# Designing a minibinder for an archaeal phosphopantetheinyl transferase

Let's begin with the surface the binder covered: a stretch of helices, strands and loops, with charged, polar and hydrophobic side chains among them. It belonged to an archaeal 4'-phosphopantetheinyl transferase domain-containing protein.

Here is the target, possibly one domain of that protein: MKMWNPAAPPAPLDLPMGTPQGVTAAWIPVRATEPTAPPPDVREVPLVNRNEAMRFKSAKRAEEHASGRYLLAQLLFISGYDPNLLRIDRDAYRRPMIAGLDFPPSVSIAHSGGVAAVVIGPNRLAIGLDLEPLDVTRQRNILPLMASPGERKLLGKLWDEDAEEASVRTTELWVAKEAILKATGLGMGLAPQSFTAEGLHEVQIPNRGIFHILRSQVEFDGRPFALSLSYQN

And here is the starting design, an 80-residue minibinder: SDDDDDDKLTDEELEAKIRKILEDYFGDSGSEEYKKALEYVLEQLDAINMLLYSDSVLDEEDRKMMLKRFVIGLAKQLQQ

This is the structural model for those sequences.
């Protein structure tokens, strides 16, 4: 089984400038092995919750889910934790949380474009990570689903002037908003249209406080991705 | 035979769910407000589909909640 080699260290993920101390991240290709190779037994993948794994009807999706959990176990292990004593639970808005310790590290997990990425940080730091490929062309009609009124006007004008740049900036905005939603733990309970993040280093979220926004572009095997990390102390 | 995308809704199935969400939101399916909202939501159908399946590890419950958020959010935009 080549894909799930527990002896191999995880690849480090470069996080944006300004990332808080004590935050570390790693990534893995979701399917790094030959496509015809049998997938690993998900029951043997660390941190896979069996109830969650049974909800995926597709072996491909179960493997993609398991890749993020395996990567998280590797990152936890090199960070001085014992992943065999830990589990991943979900809170009321389905955000993954590390359990099995009194003060577990904070965590965020992202999957997109054949890449899984994880970040962990100090327990008191709320964090959210997201990434999306930049080589996927978006359409203007994504804006009503995710942009505040001001963002919709600004990016809509950019679509008129340079559709390729508008697609990139809209992808970057979506990634920032997903990272913020993850960091807040409000998930589907917070509408991305209800706040402005475009061009900002932080946002005020009602009843939650101020969340910082860090952005970068990263490459995985030569493919460009937008990446965002959001956090609150 | 093994369709890895058996969780993925067809356009017909997605539209049916959209109609149900809007019926519950407006309280019926005969109003002018319902008809305008449905038309507006369906204009974004391809974008909705793209975002619902952009993260392959979302489960069915996650996708249901996400779809409801998109549809109701769009309907509220028309009421402003």
């Amino acid at each position: 089984m080549k894909m799930w080699n527990p002896a191999a260290p995880p690849a480090p993920l470069d996080l944006p400038m300004g990332t808080p101390q004590g935050v570390t991240a790693a990534w893995i290709p979701v399917r790094a092995t030959e496509p015809t190779a049998p997938p690993p037994d998900v029951r043997e993948v660390p941190l896979v919750n069996r109830n969650e794994a049974m909800r995926f009807k597709s072996a491909k999706r179960a493997e993609e889910h398991a890749s993020g959990r395996y990567l998280l176990a590797q990152l936890l292990f090199i960070s001085g934790y014992d992943p065999n004593l830990l589990r991943i639970d979900r809170d009321a808005y389905r955000r993954p949380m590390i359990a099995g310790l009194d003060f577990p590290p904070s965590v965020s997990i992202a999957h997109s474009g054949g890449v899984a990425a994880v970040v962990i940080g100090p327990n008191r730091l709320a964090i959210g990570l997201d990434l999306e490929p930049l080589d996927v062309t978006r359409q203007r009609n994504i804006l009503p689903l995710m942009a505040s009124p001001g963002e919709r006007k600004l990016l809509g004008k950019l679509w008129d002037e340079d559709a390729e740049e508008a697609s990139v900036r809209t992808t970057e905005l979506w990634v920032a908003k997903e990272a913020i939603l993850k960091a807040t733990g409000l998930g589907m309970g917070l509408a991305p249209q209800s706040f402005t993040a475009e061009g900002l280093h932080e946002v005020q979220i009602p009843n939650r406080g101020i969340f910082h926004i860090l952005r970068s572009q990263v490459e995985f095997d030569g493919r460009p991705f937008a990446l965002s990390l959001s956090y609150q102390n | 035979s093994d369709d890895d995308d058996d969780d993925k809704l067809t356009d017909e199935e997605l539209e049916a769910k959209i109609r149900k969400i809007l019926e519950d939101y407006f309280g019926d399916s005969g109003s002018e407000e319902y008809k305008k909202a449905l038309e507006y939501v369906l204009e974004q159908l391809d974008a909705i589909n793209m975002l619902l399946y952009s993260d392959s590890v979302l489960d069915e419950e996650d996708r249901k909640m996400m779809l409801k958020r998109f549809v109701i959010g769009l309907a509220k935009q028309l009421q402003q």

Every structure and binding effect I describe was computed; nothing was measured.

The binder met the target through its N-terminal tail, its second and third helices, and the loop connecting those helices. A script made each candidate by swapping binder residues in the best design so far, which I'll call the template.

## The helices and the loop between them

We start with Leu51Lys/Leu74Ala/Gln77Trp, which was predicted to bind far worse. In the template, both leucines had rested against the target's Leu145, while binder Gln77 hydrogen-bonded to the backbone of target Pro144. The candidate could not be placed reliably. Adding charge and removing bulk at a hydrophobic patch were plausible causes, though the swaps could not be separated.

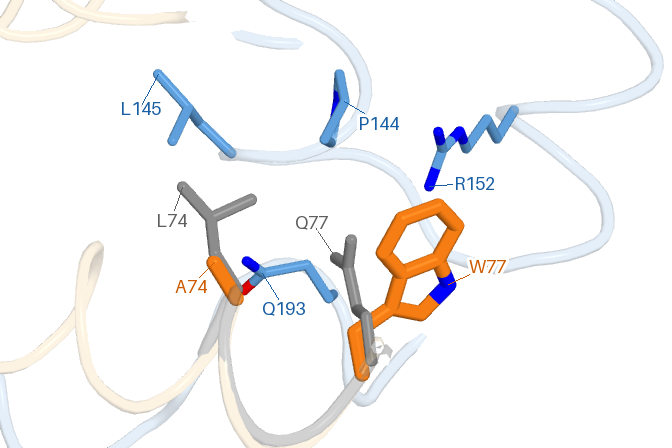
Gln77Trp and Leu74Ala are laid onto the template's pose, with old side chains gray, new ones orange, and target residues, including Pro144 and Leu145, blue. Dashes in these pictures mark polar contacts in a single prediction; the text follows the consensus of the predictions, so the two can differ.

With Glu61Ile/Asp62Asn, in the third helix, predicted affinity was lower. Binder Asp62 had formed a salt bridge with target Arg94, which asparagine only grazed, and the isoleucine found no lasting partner. The binder also shifted. I read this as a cost of removing negative charge beside an arginine.

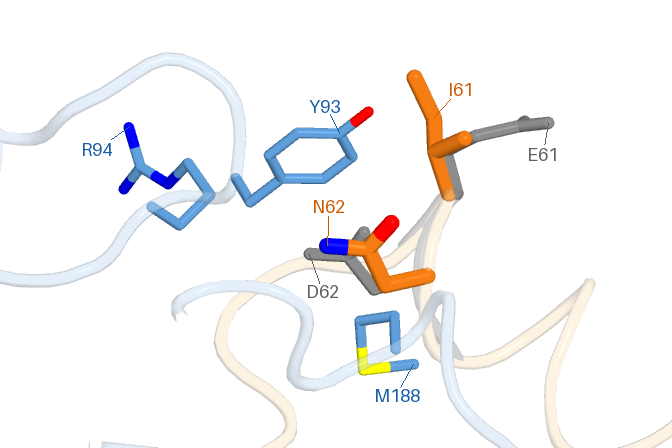
Asp62Asn and Glu61Ile appear near target Tyr93 and Arg94, with the old binder laid onto the new pose.

Ser54Lys/Val57Arg/Arg69Phe ranked far worse. The loop's Val57 had nestled among target Phe56, Glu64, His65 and His111, and the third helix's Arg69 had lain against target Met188 and Pro192. No dependable pose emerged, so I can only suggest that new positive charges suited this arginine-rich region poorly.

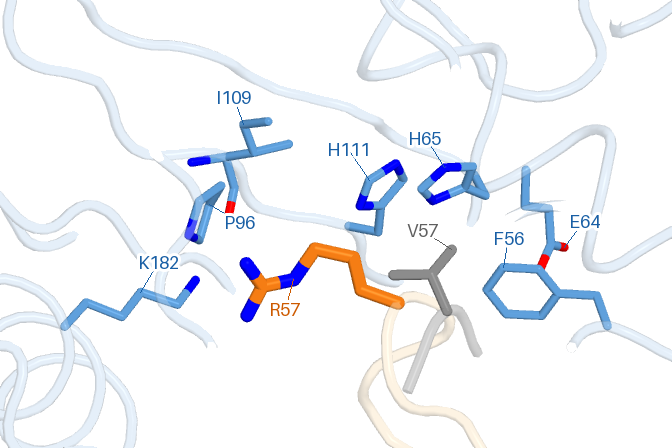
Val57Arg is overlaid on the template's pose beside target Phe56, Glu64, His65 and His111.

Lys8Asn/Glu43Ile was expected to hurt greatly. The tail's Lys8 had lacked a steady partner, and the second helix's Glu43 had made only a backbone hydrogen bond to target Asn141. The candidate's placement was uncertain, and those contacts did not explain so large a loss.

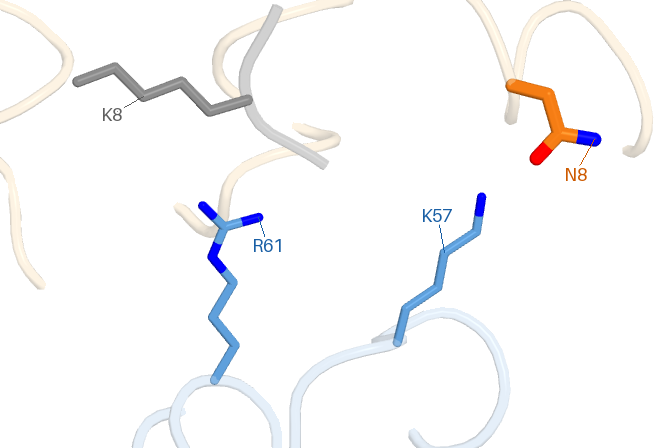
Lys8Asn is overlaid on the template's pose near target Lys57 and Arg61.

Glu43Gln/Gln77Met ranked about level with the template, which stayed. Glutamine preserved the backbone bond to target Asn141. Methionine traded a hydrogen bond for packing against target Pro144, Arg152 and Gln193, perhaps a roughly even exchange.

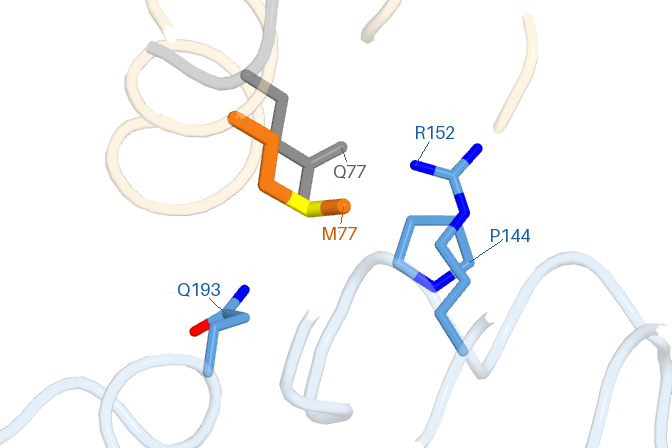
Gln77Met is shown with target Pro144, Arg152 and Gln193.

For Ile48Glu/Gln77Glu, predicted affinity was much lower. Binder Ile48, in the second helix, had leaned on target Leu145, close to where binder Gln77 reached the target's backbone. There was no trustworthy new pose, but burying a carboxylate against leucine costs hydration and offers no charge partner, making that swap my main suspect.

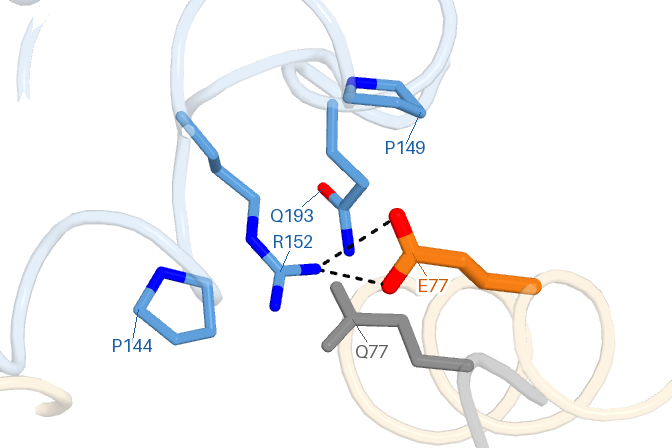
Gln77Glu is shown with target Pro144, Pro149, Arg152 and Gln193.

Leu51Ile/Met65Arg/Met66Tyr was predicted to bind much worse. Isoleucine retained leucine's partners, target Ile142, Leu145 and Trp174. In the third helix, however, arginine lost the packing on target Met188, and tyrosine kept Met188 but lost target Trp174. The binder moved, suggesting that the flexible, nonpolar methionines had helped seat it.

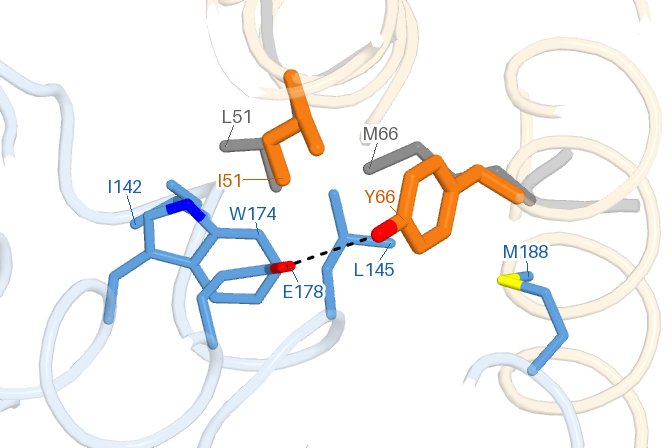
Leu51Ile and Met66Tyr appear with target Ile142, Leu145, Trp174 and Met188.

## The tail and the surroundings of target Trp174

Asp6Glu/Asp28Gly ranked better and became the template. In the tail, aspartate had only brushed target Lys57, whereas glutamate, one carbon longer, packed against it. Binder position 28 had no persistent contact either way. Extra reach may have helped, but contacts also changed elsewhere, and neither swap was tested alone.

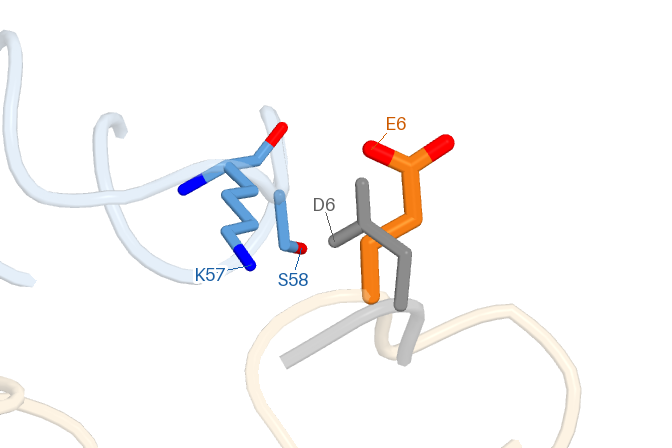
Asp6Glu is shown beside target Lys57 and Ser58.

Met66Ser/Arg69Leu was expected to hurt. In this template, binder Met66 lay against target Trp174, while binder Arg69 formed a salt bridge with target Glu178 and covered target Met188 and Pro192. Both shorter replacements merely skimmed Met188, so lost packing and charge pairing probably contributed.

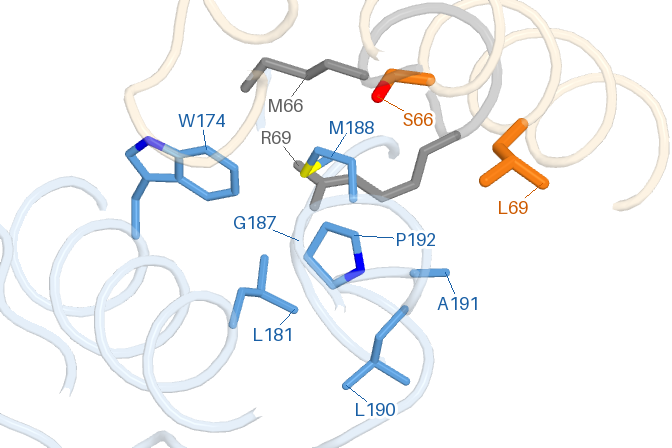
Arg69Leu and Met66Ser appear with target Trp174, Met188 and Pro192.

Glu6Asp/Ser54Met gave lower predicted affinity. The restored aspartate no longer packed on target Lys57, and neighbouring binder Asp7 lost contacts too. Methionine replaced serine's hydrogen bond to target Glu132 with packing on that residue and target Trp174. Either change could have been responsible.

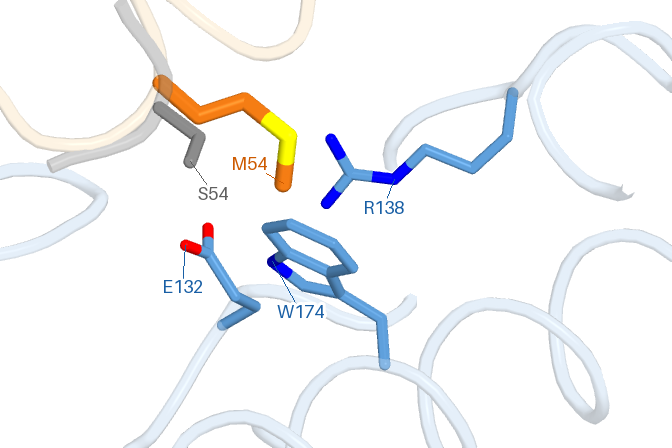
Ser54Met is shown with target Glu132, Arg138 and Trp174.

## The connecting loop and the target's histidines

Glu39Ala/Leu58Glu/Phe70Thr was predicted to bind better, and all three swaps were carried forward. The loop's Leu58 had scarcely reached target Phe56. Glutamate instead hydrogen-bonded to target His65 and His111, packed against both, and formed a salt bridge with target Arg90. Binder position 39 still had no steady contact, while threonine kept target Leu145 but gave up Trp174. The new polar network seemed the likeliest benefit, although it was not isolated.

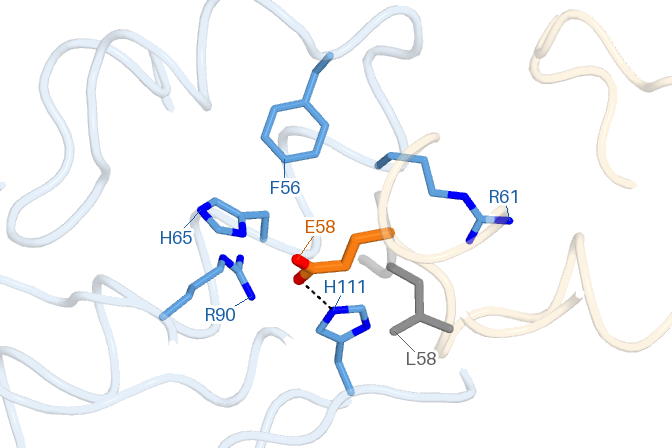
Leu58Glu is shown with target Phe56, His65, Arg90 and His111.

Asp55Ser/Glu58Leu/Glu61Gln ranked far below this new template. The loop's Asp55 had paired with target Lys60 and Arg61 and hydrogen-bonded to the backbone of target Gly113; serine made only glancing contacts. Leucine gave up the histidine and arginine network, and glutamine lost a salt bridge to target Arg55. Together, these acids appeared to matter a great deal.

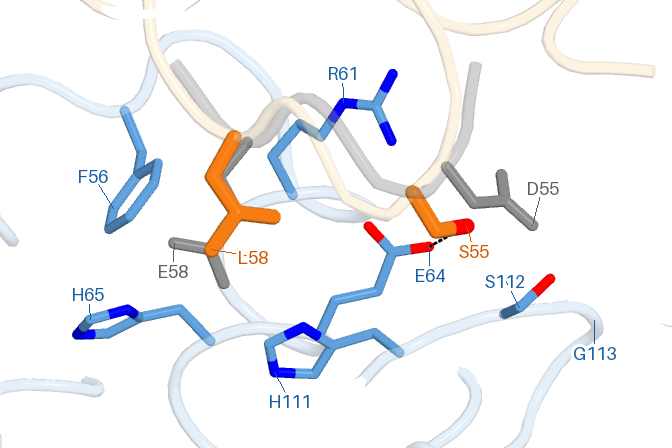
Asp55Ser and Glu58Leu appear with target Arg61, His65, His111 and Gly113.

With Asp4Gln/Glu58Trp, predicted affinity was far lower. The tail's Asp4 had little contact to lose. Tryptophan packed against target His65, Ile109 and His111, but without glutamate's hydrogen bonds or salt bridge. As with leucine, hydrophobic bulk seemed a poor substitute for a carboxylate here.

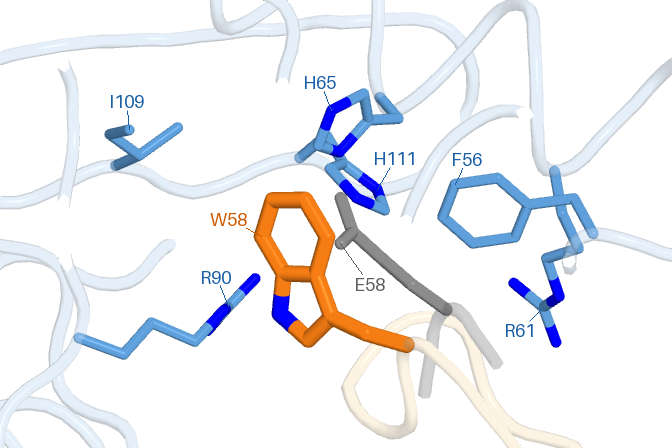
Glu58Trp is shown with target His65, Arg90, Ile109 and His111.

## The third helix and the end of the second

Glu61Leu/Arg63Asn/Gln77Met was expected to hurt badly. Binder Glu61 had paired with target Arg55, binder Arg63 had sat near the like-charged target Arg61, and binder Gln77 had hydrogen-bonded to target Arg152 and the Ala147 backbone. No reliable pose was found. Since Gln77Met had been tolerated on an earlier template, I would look first to the other swaps.

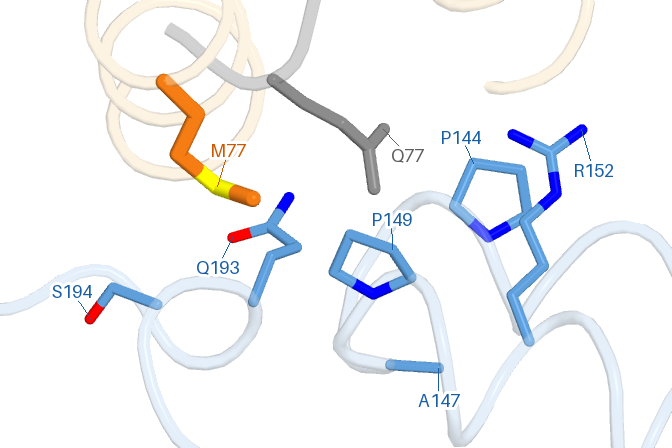
Gln77Met is shown with target Pro144, Ala147 and Arg152.

Met50Leu/Arg69Ala ranked worse. In the second helix, leucine hardly reached target Gln139, where methionine had packed. Alanine still met target Met188 but lost target Pro192 and the salt bridge to Glu178. Every candidate replacing this arginine had fared worse, although always with other swaps present.

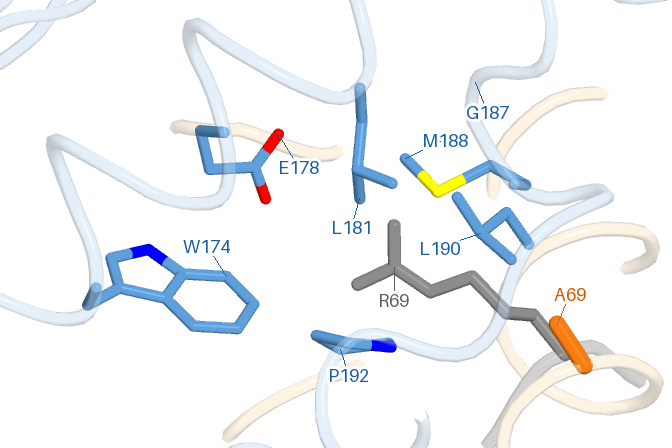
Arg69Ala is shown with target Glu178, Met188 and Pro192.

Glu6Ala/Glu61Asp left predicted affinity essentially unchanged, so the template stood. Alanine lost a salt bridge to target Arg61, but binder Asp5 picked one up. Aspartate at binder position 61 kept the bridge to target Arg55 and added another to Arg94. The tail's acids may have covered for each other, or a gain may have offset a loss.

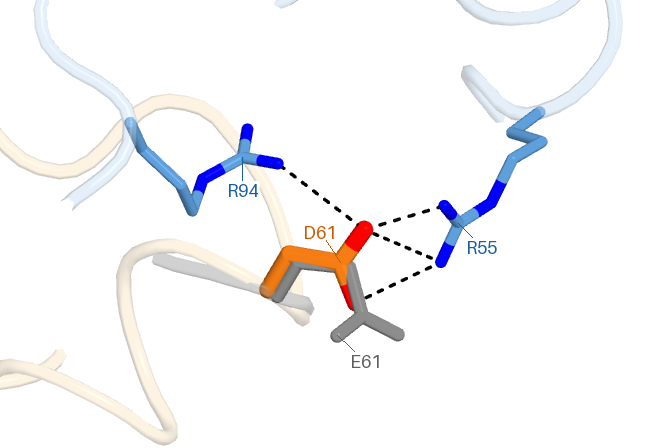
Glu61Asp is shown with target Arg55 and Arg94.

Tyr53Asn/Ser54Val, where the second helix entered the loop, was predicted to bind worse. Both positions hydrogen-bonded to target Arg61 through their backbones, before and after. Binder Met50 lost its packing on target Gln139, but contacts at the swapped positions offered no explanation.

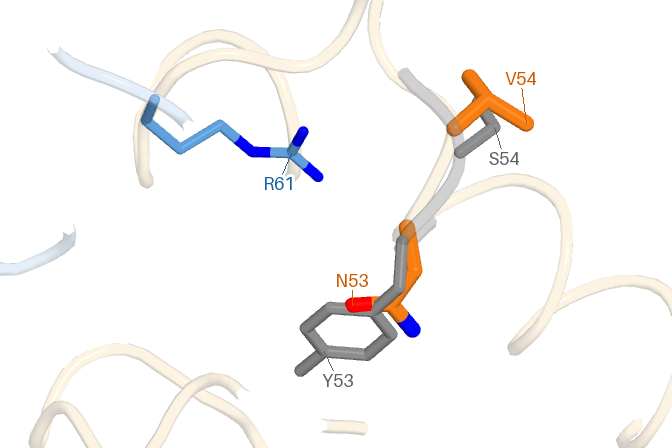
Tyr53Asn and Ser54Val appear beside target Arg61.

Met65Phe/Leu74Lys ranked much worse. Phenylalanine retained methionine's packing on target Tyr93, Arg94 and Met188 and added Gly187. Lysine still lay against target Pro144 and Leu145, even hydrogen-bonding to the proline's backbone, but it brought positive charge onto a hydrophobic patch near target Arg152. That penalty may have outweighed the added contacts.

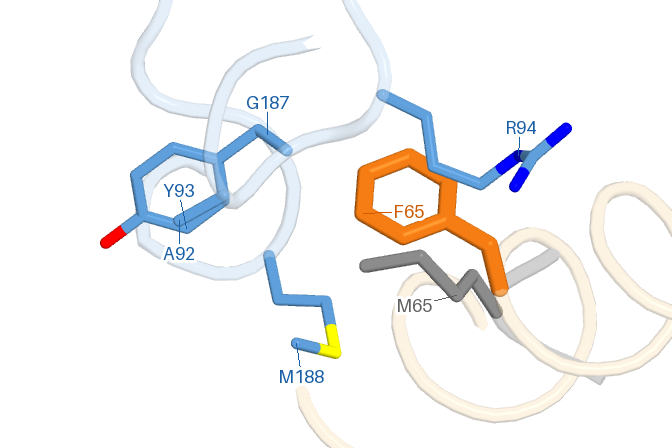
Met65Phe is shown with target Tyr93, Arg94, Gly187 and Met188.

## The whole interface

The best design overall carried Asp6Glu/Asp28Gly/Glu39Ala/Leu58Glu/Phe70Thr, and it ranked far better than the start, with a confidently predicted interface.

Its sequence was: SDDDDEDKLTDEELEAKIRKILEDYFGGSGSEEYKKALAYVLEQLDAINMLLYSDSVEDEEDRKMMLKRTVIGLAKQLQQ

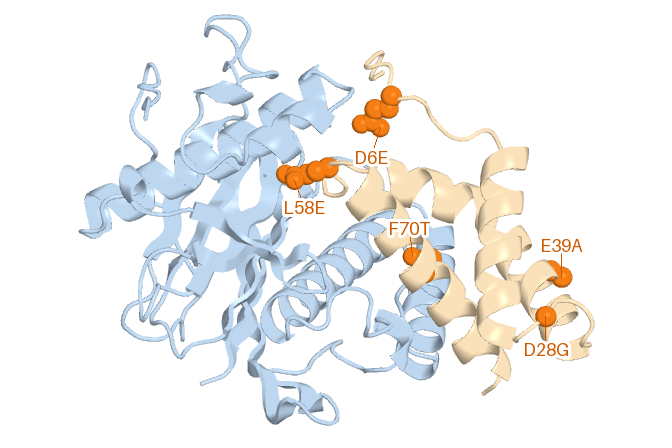
The final complex shows the target in pale blue and the binder in pale orange, with side chains that differ from the start as orange spheres.

So what did this target want? Because swaps came in groups, each preference remained an inference. The predictions favored acidic side chains along the connecting loop and early third helix. Binder Asp55 faced target Lys60 and Arg61; binder Glu58 joined target His65, His111 and Arg90; and binder Asp59, Glu61 and Asp62 met the target's Arg55 and Arg94 pair. Either acid appeared acceptable at binder position 61.

They also favored nonpolar side chains at binder positions 48, 51 and 74, around target Leu145, and methionines at binder positions 65 and 66, against target Met188. Binder Arg69 supplied both packing length and a charge partner for target Glu178. There seemed to be more freedom at binder positions 6, 70 and 77.

What the predictions disfavored was charge on the hydrophobic patch, shorter side chains at binder positions 66 and 69, and a loop that gained positive charge or traded its acids for neutral residues, even when the replacement packed against the target.